Substitutions in a nanobody against a DUF6922 domain-containing protein

The target is a DUF6922 domain-containing protein from Bacteria candidate phyla.

Target sequence: MNAKKKNGKSNKKKIAPIKFRRSLFWDVDPKTIDPKKHAAYLVERVVELGNDREARWLYHHYPRPLLRSVIKHSRVLHPSSRVLWNELLKK

Starting nanobody, numbered sequentially along the chain: EVQLVESGGGLVQPGGSLTLSCAASGFRISVRSMAWYRQAPGKKRELVAFITKKGETDYMDSVKGRFTISRDNAKNSVYLQMNSLRAEDTAVYYCAANLGIFGYLSWGQGTLVTVSS

Modelled complex:
Amino acid sequence: MNAKKKNGKSNKKKIAPIKFRRSLFWDVDPKTIDPKKHAAYLVERVVELGNDREARWLYHHYPRPLLRSVIKHSRVLHPSSRVLWNELLKK
Amino acid sequence: EVQLVESGGGLVQPGGSLTLSCAASGFRISVRSMAWYRQAPGKKRELVAFITKKGETDYMDSVKGRFTISRDNAKNSVYLQMNSLRAEDTAVYYCAANLGIFGYLSWGQGTLVTVSS
Repeated sequence: MNAKKKNGKSNKKKIAPIKFRRSLFWDVDPKTIDPKKHAAYLVERVVELGNDREARWLYHHYPRPLLRSVIKHSRVLHPSSRVLWNELLKK
Repeated sequence: EVQLVESGGGLVQPGGSLTLSCAASGFRISVRSMAWYRQAPGKKRELVAFITKKGETDYMDSVKGRFTISRDNAKNSVYLQMNSLRAEDTAVYYCAANLGIFGYLSWGQGTLVTVSS
């Protein structure tokens, strides 16, 4: 499976894209999601509703300060999700 | 003011049926995807079903063939028909919508479904 890449470097090893379940993003067209532009949306959705694979991707994709800030200021995260991720992000 | 109000929950025996309703106000569901979630005590909220603005639907595996999500844009309402109910379906059921562009999910207060013999 080829990684989705823009025009560019031709000699780099291809990587498979991270697959999110369609059900995780039922409310938007998945093709319109930009991980940089929509970081808060992605963080909140995965923290609250993501599976282990999606959570692992999130943990490694964003800087810790960004993850902590979104989790601290979110008005929609369930307390159990907040506790879990605060523990994960201590490291 | 935006509100989602769920109703139709109650106590039902295994094998029974319930219809949940979600009445929306403050926005039109016709331009939104809508979803039902549920949360049992001590568990994470989980997606049960969703319906897109075009009417496409999907369900979690454990409810496929038993539950049906539908929408009525004229009544600004979403429904969840629940058949062949099982004890593991016991939960608070929440209606959800995303009202912004990549914004927060808005939730109702929930309606309790208890499946017990």

All structures and binding effects described here are computed predictions, and none has been measured.

The first step is T52I, in CDR2 of the binder, where the threonine only grazes target R22. Predicted binding is essentially unchanged. The isoleucine brushes target W26 instead, and a few contacts shift elsewhere, but neither side chain seems to contribute much. The starting design remains the parent sequence, the best so far, which is replaced only when a variant ranks higher.

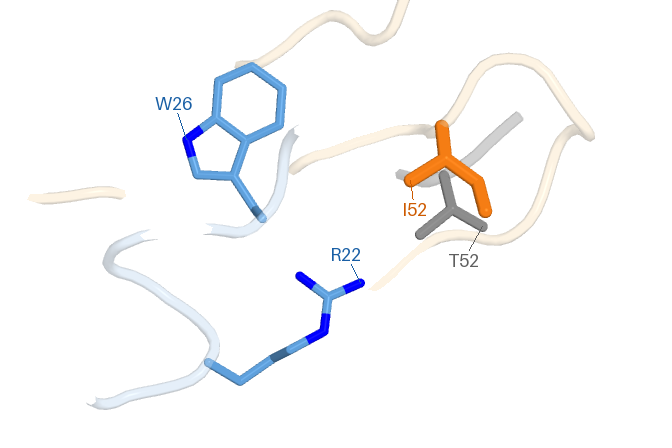
T52I beside target R22 and W26, with the old side chain in gray, the new one in orange and target residues in blue. Only one of the repeated predictions is pictured each time, with dashes for its possible hydrogen bonds; some don't hold up in repeat predictions, and the text doesn't count them.

Next comes F102T/Y104K in CDR3. Binder F102 lies against target V28, T32, I33, H38 and Y41, while Y104 rests on target E44 and V76. The variant ranks lower. It cannot be placed reliably on the target, so its contacts are unknown. A small threonine probably cannot cover the patch that the ring occupies, but the lysine may share the blame.

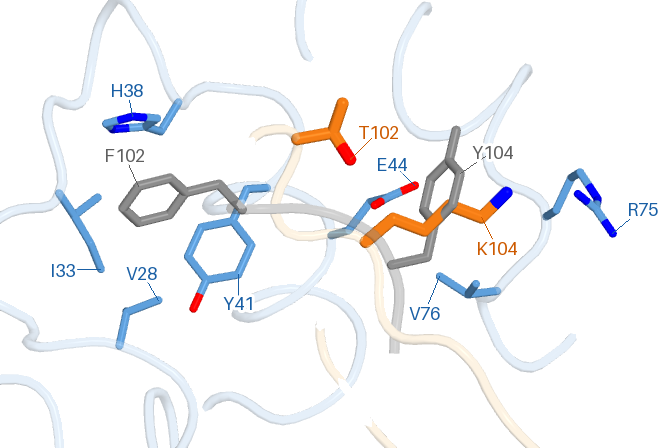
F102T/Y104K with target V28, I33, H38, Y41, E44, R75 and V76.

G103R replaces a CDR3 glycine that makes only marginal contact with target Y41. Predicted binding is stronger, and R103 enters the parent sequence. The arginine skims target D27, Y41 and R45, while binder K44 loses its backbone hydrogen bonds to target V47 and E48 and its packing against E48. These contacts do not explain the gain.

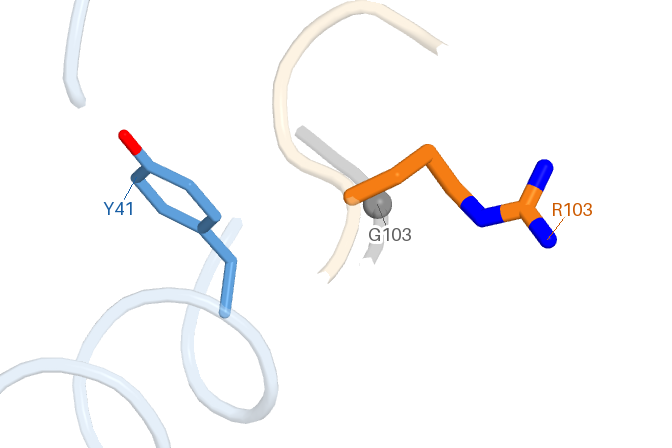
G103R beside target Y41.

In L105I, the CDR3 leucine lying against target W26 and R45 becomes its isomer. The substitution is predicted to weaken binding. Isoleucine reaches the same two residues, so the difference may be one of shape: branching next to the backbone could fit this site less well.

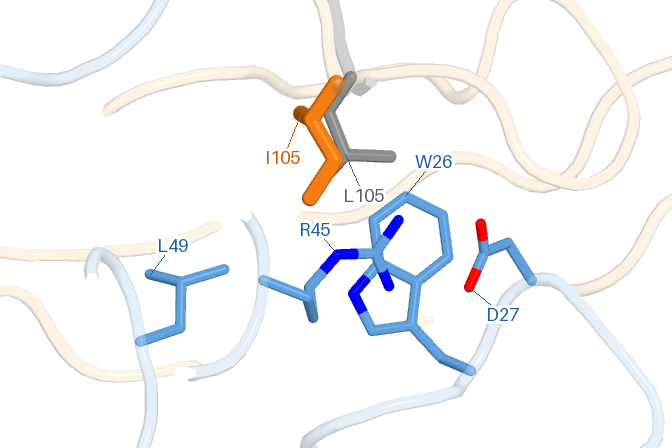
L105I among target W26, D27, R45 and L49.

F50R changes a CDR2 phenylalanine that, in the current parent sequence, touches target R22 and W26. Predicted binding is reduced. The arginine still meets W26 but brings a positive charge close to R22. Repulsion and the loss of the ring are plausible costs, which a new salt bridge between binder R45 and target E48 does not offset.

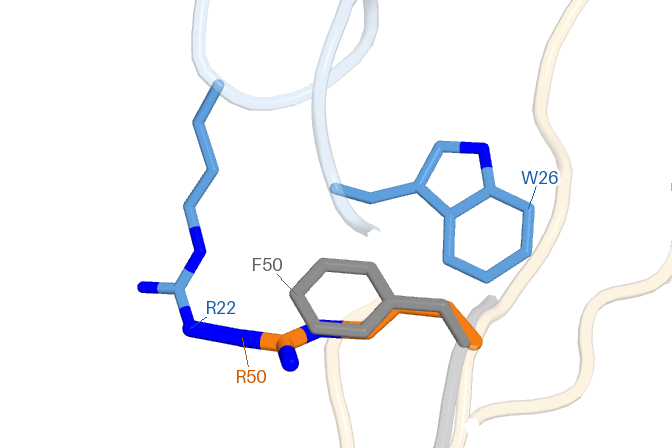
F50R beside target R22 and W26.

F50L puts a leucine in place of that same ring against target R22 and W26. This variant also ranks lower. Leucine keeps the W26 contact but no longer reaches R22, and binder R45 again pairs with target E48. Since an uncharged replacement also loses ground, the broad aromatic face of F50 probably matters in itself.

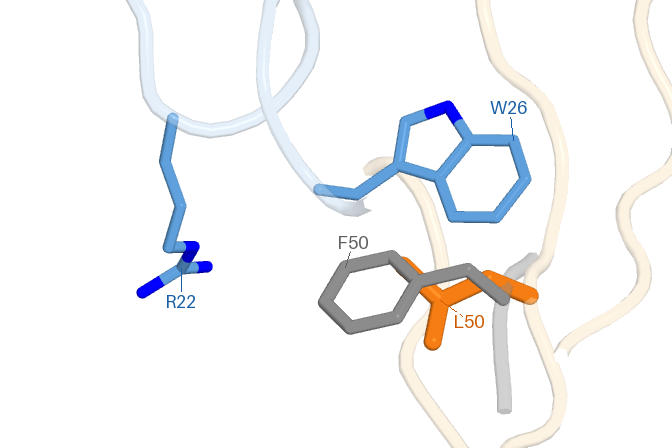
F50L beside target R22 and W26.

The next step is A96V/L105T in CDR3. Binder A96 hardly meets target W26, whereas L105 sits against target W26 and R45. Predicted binding is weaker. Valine makes fuller contact with W26 and the salt bridge to target E48 appears again, but threonine reaches only W26. Losing the leucine is a likely cost, given L105I, although the effect of the valine cannot be separated.

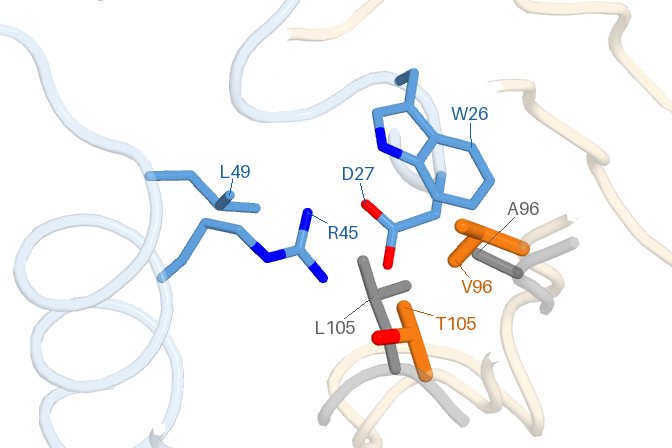
A96V/L105T with target W26, D27, R45 and L49.

Y104P replaces the binder tyrosine that now rests on target V76 alone. The variant ranks about level with the parent sequence and is not kept. Proline also touches V76, suggesting that this contact does not require a large aromatic ring.

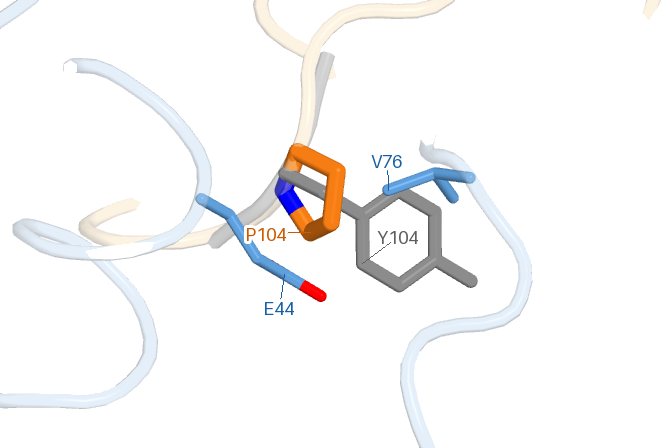
Y104P near target E44 and V76.

S33G/F102I alters two loops. In CDR1, S33 contacts target W26, and in CDR3, F102 covers target V28, T32, I33, H38 and Y41. Predicted binding is greatly reduced, and no dependable model of the complex emerges. Isoleucine is hydrophobic but may be a poor substitute for a flat ring, and glycine may loosen CDR1. Either could be responsible.

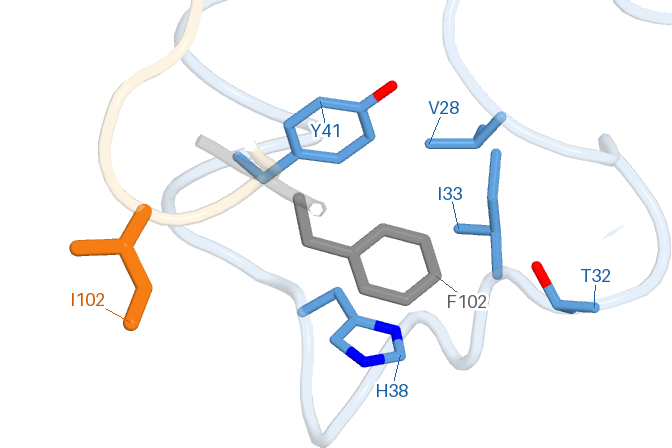
F102I overlaid on the earlier design's pose, with target V28, T32, I33, H38 and Y41.

M34Y changes a CDR1 methionine that has only glancing contact with target W26. It is predicted to strengthen binding, so Y34 joins R103 in the parent sequence. The tyrosine touches W26 just as lightly, leaving the gain unexplained by contacts. This position usually faces into the nanobody fold, so an effect on how CDR1 is supported is possible.

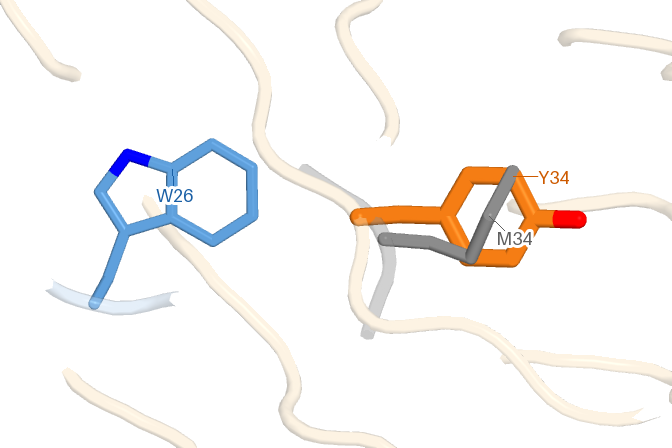
M34Y near target W26.

F102Q/Y104W replaces the binder ring on the patch from target V28 to Y41, together with the tyrosine on target V76. The pair ranks far lower, and its position on the target is uncertain. Because position 104 tolerates proline, suspicion falls on the flexible, polar glutamine at 102, though a bulky tryptophan could cause trouble of its own.

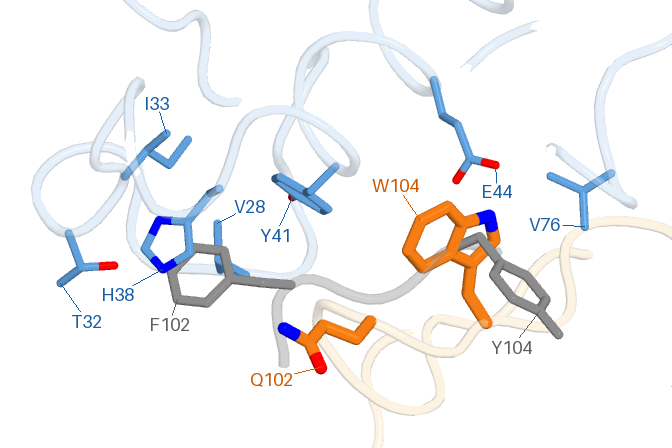
F102Q/Y104W overlaid on the earlier design's pose, with target V28, T32, I33, H38, Y41, E44 and V76.

In E56K/Y104P, the CDR2 glutamate being replaced forms a salt bridge with target R22, and the tyrosine contacts target V76. Predicted binding is weaker. Lysine finds no stable partner, while proline lies against target E44 and V76. Y104P alone makes little difference in an earlier parent sequence, so the charge reversal and broken salt bridge are the likelier cause.

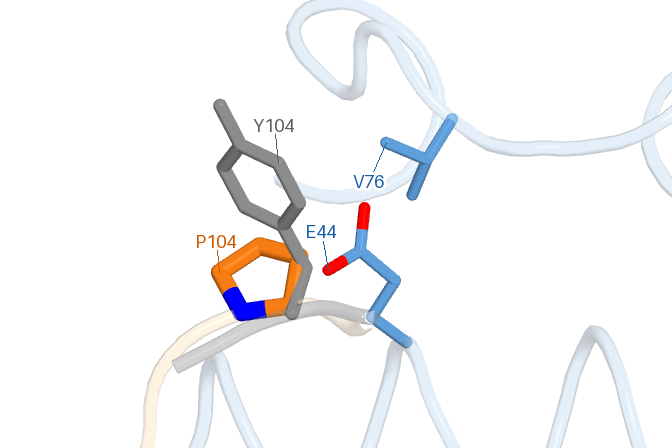
Y104P beside target E44 and V76.

F102Y/Y104S again changes the phenylalanine on target V28, T32, I33, H38 and Y41 and the tyrosine on target V76. Predicted binding is improved, and both substitutions pass into the parent sequence. Binder Y102 hydrogen-bonds to T32 while keeping the other four contacts. Binder S104 still touches V76 and adds a hydrogen bond to target E44. Each hydroxyl thus finds a partner while the ring at 102 is preserved, which may explain the gain, but neither substitution can be credited alone.

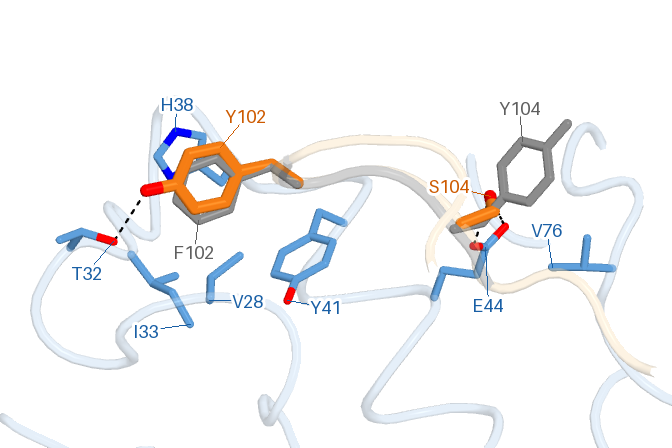
F102Y/Y104S with target V28, T32, I33, H38, Y41, E44 and V76.

Y34M/Y102F restores two starting residues. Binder Y34 only brushes target W26, while Y102 covers its patch and hydrogen-bonds to target T32. Predicted binding is much weaker. Methionine is equally peripheral, phenylalanine covers the patch without the hydrogen bond, and binder S33 loses contact with target D27. The drop agrees with the earlier benefit of Y34 and may also reflect the missing hydroxyl at 102.

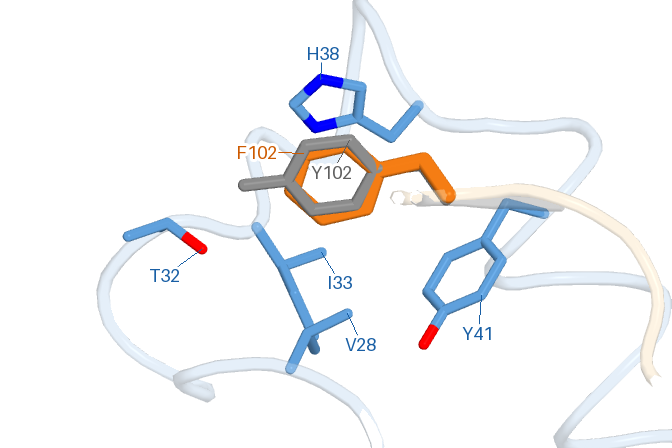
Y102F among target V28, T32, I33, H38 and Y41.

R103M exchanges the binder arginine that skims target D27, Y41 and R45. Predicted binding is about the same, so R103 stays. Methionine makes the same faint contacts, which suggests that the advantage over glycine does not depend on positive charge. Having a side chain here may simply restrain the loop.

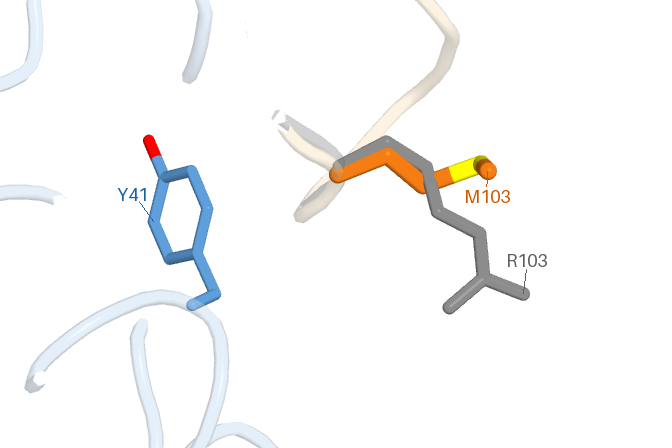
R103M beside target Y41.

Y34W/F50N changes the binder tyrosine at the fringe of target W26 and the phenylalanine against target R22 and W26. The variant ranks lower. Tryptophan remains marginal, asparagine contacts only W26, and the salt bridge from binder E56 to R22 disappears. This fits the other replacements of F50, although Y34W may contribute.

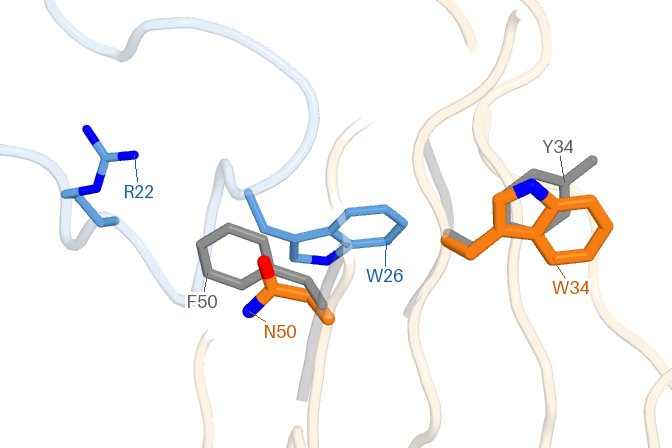
Y34W/F50N with target R22 and W26.

N98H replaces a CDR3 asparagine that sits against target D27. The substitution is predicted to weaken binding sharply. Histidine touches both W26 and D27, and binder I101 and Y102 gain packing against target V28 and T32 respectively, while binder S33 loses D27. The added contacts do not account for the drop; perhaps the larger ring crowds a snug site and shifts the loop.

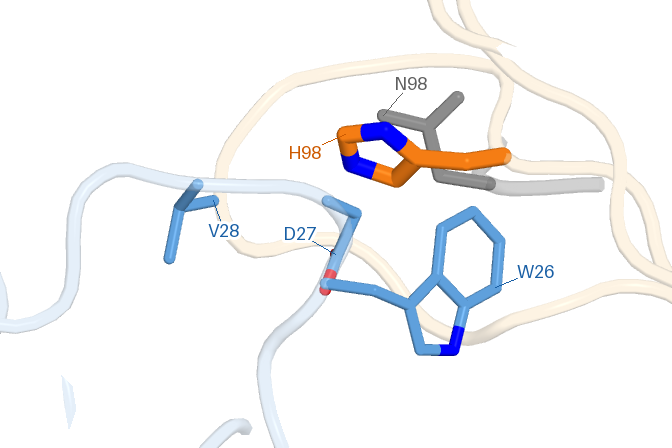
N98H beside target W26, D27 and V28.

Y34L/T52E changes two lightly engaged binder residues, Y34 near target W26 and T52 near target R22 and W26. Predicted binding is reduced. Glutamate forms a salt bridge with R22, and leucine still only grazes W26. Binder Y102 gains packing against target T32, and binder S33 loses target D27. Giving up Y34 may outweigh the new salt bridge, but T52E is not tested alone.

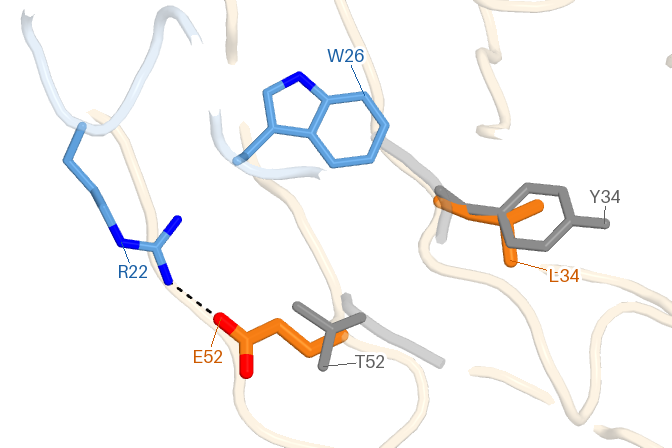
Y34L/T52E with target R22 and W26.

The best design overall carries M34Y/F102Y/G103R/Y104S. It ranks far higher than the start, and its interface is modelled with confidence.

Final sequence: EVQLVESGGGLVQPGGSLTLSCAASGFRISVRSYAWYRQAPGKKRELVAFITKKGETDYMDSVKGRFTISRDNAKNSVYLQMNSLRAEDTAVYYCAANLGIYRSLSWGQGTLVTVSS

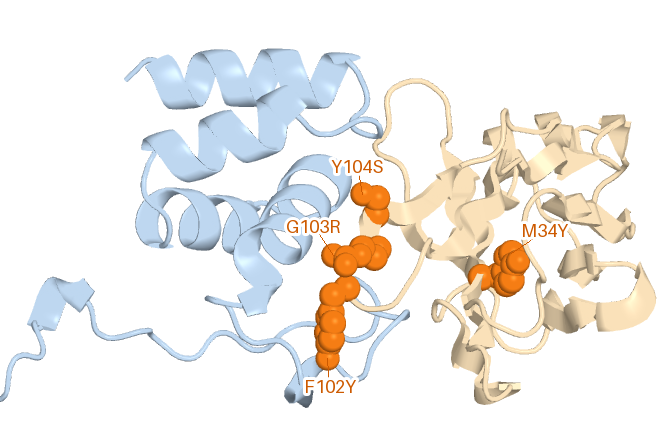
The whole final complex, with the target in pale blue, the binder in pale orange and side chains that differ from the start as orange spheres.

For this target, the predictions favor a binder that surrounds target W26 with closely fitting, mostly hydrophobic side chains. Binder S33, A35, Y37, L47, F50 and L105 do this, with Y37 adding a hydrogen bond. Among the residues tried, phenylalanine is preferred at 50 and leucine at 105, each also lying against a target arginine. Nearby, the compact binder N98 suits target D27, and the acidic binder E56 complements target R22. In the framework, binder K44, R45 and W107 meet target G50, E48 and L49 respectively, though no step tests them.

At the patch formed by target V28, T32, I33, H38 and Y41, the predictions favor an aromatic ring at binder position 102, best as tyrosine paired with serine at 104, giving hydrogen bonds to target T32 and E44. They also favor tyrosine at 34 and arginine or methionine over glycine at 103, despite little direct contact. The changes to avoid, on these predictions, are removing the ring at 50 or 102, placing positive charge near target R22, putting isoleucine or threonine at 105, and enlarging N98 to histidine.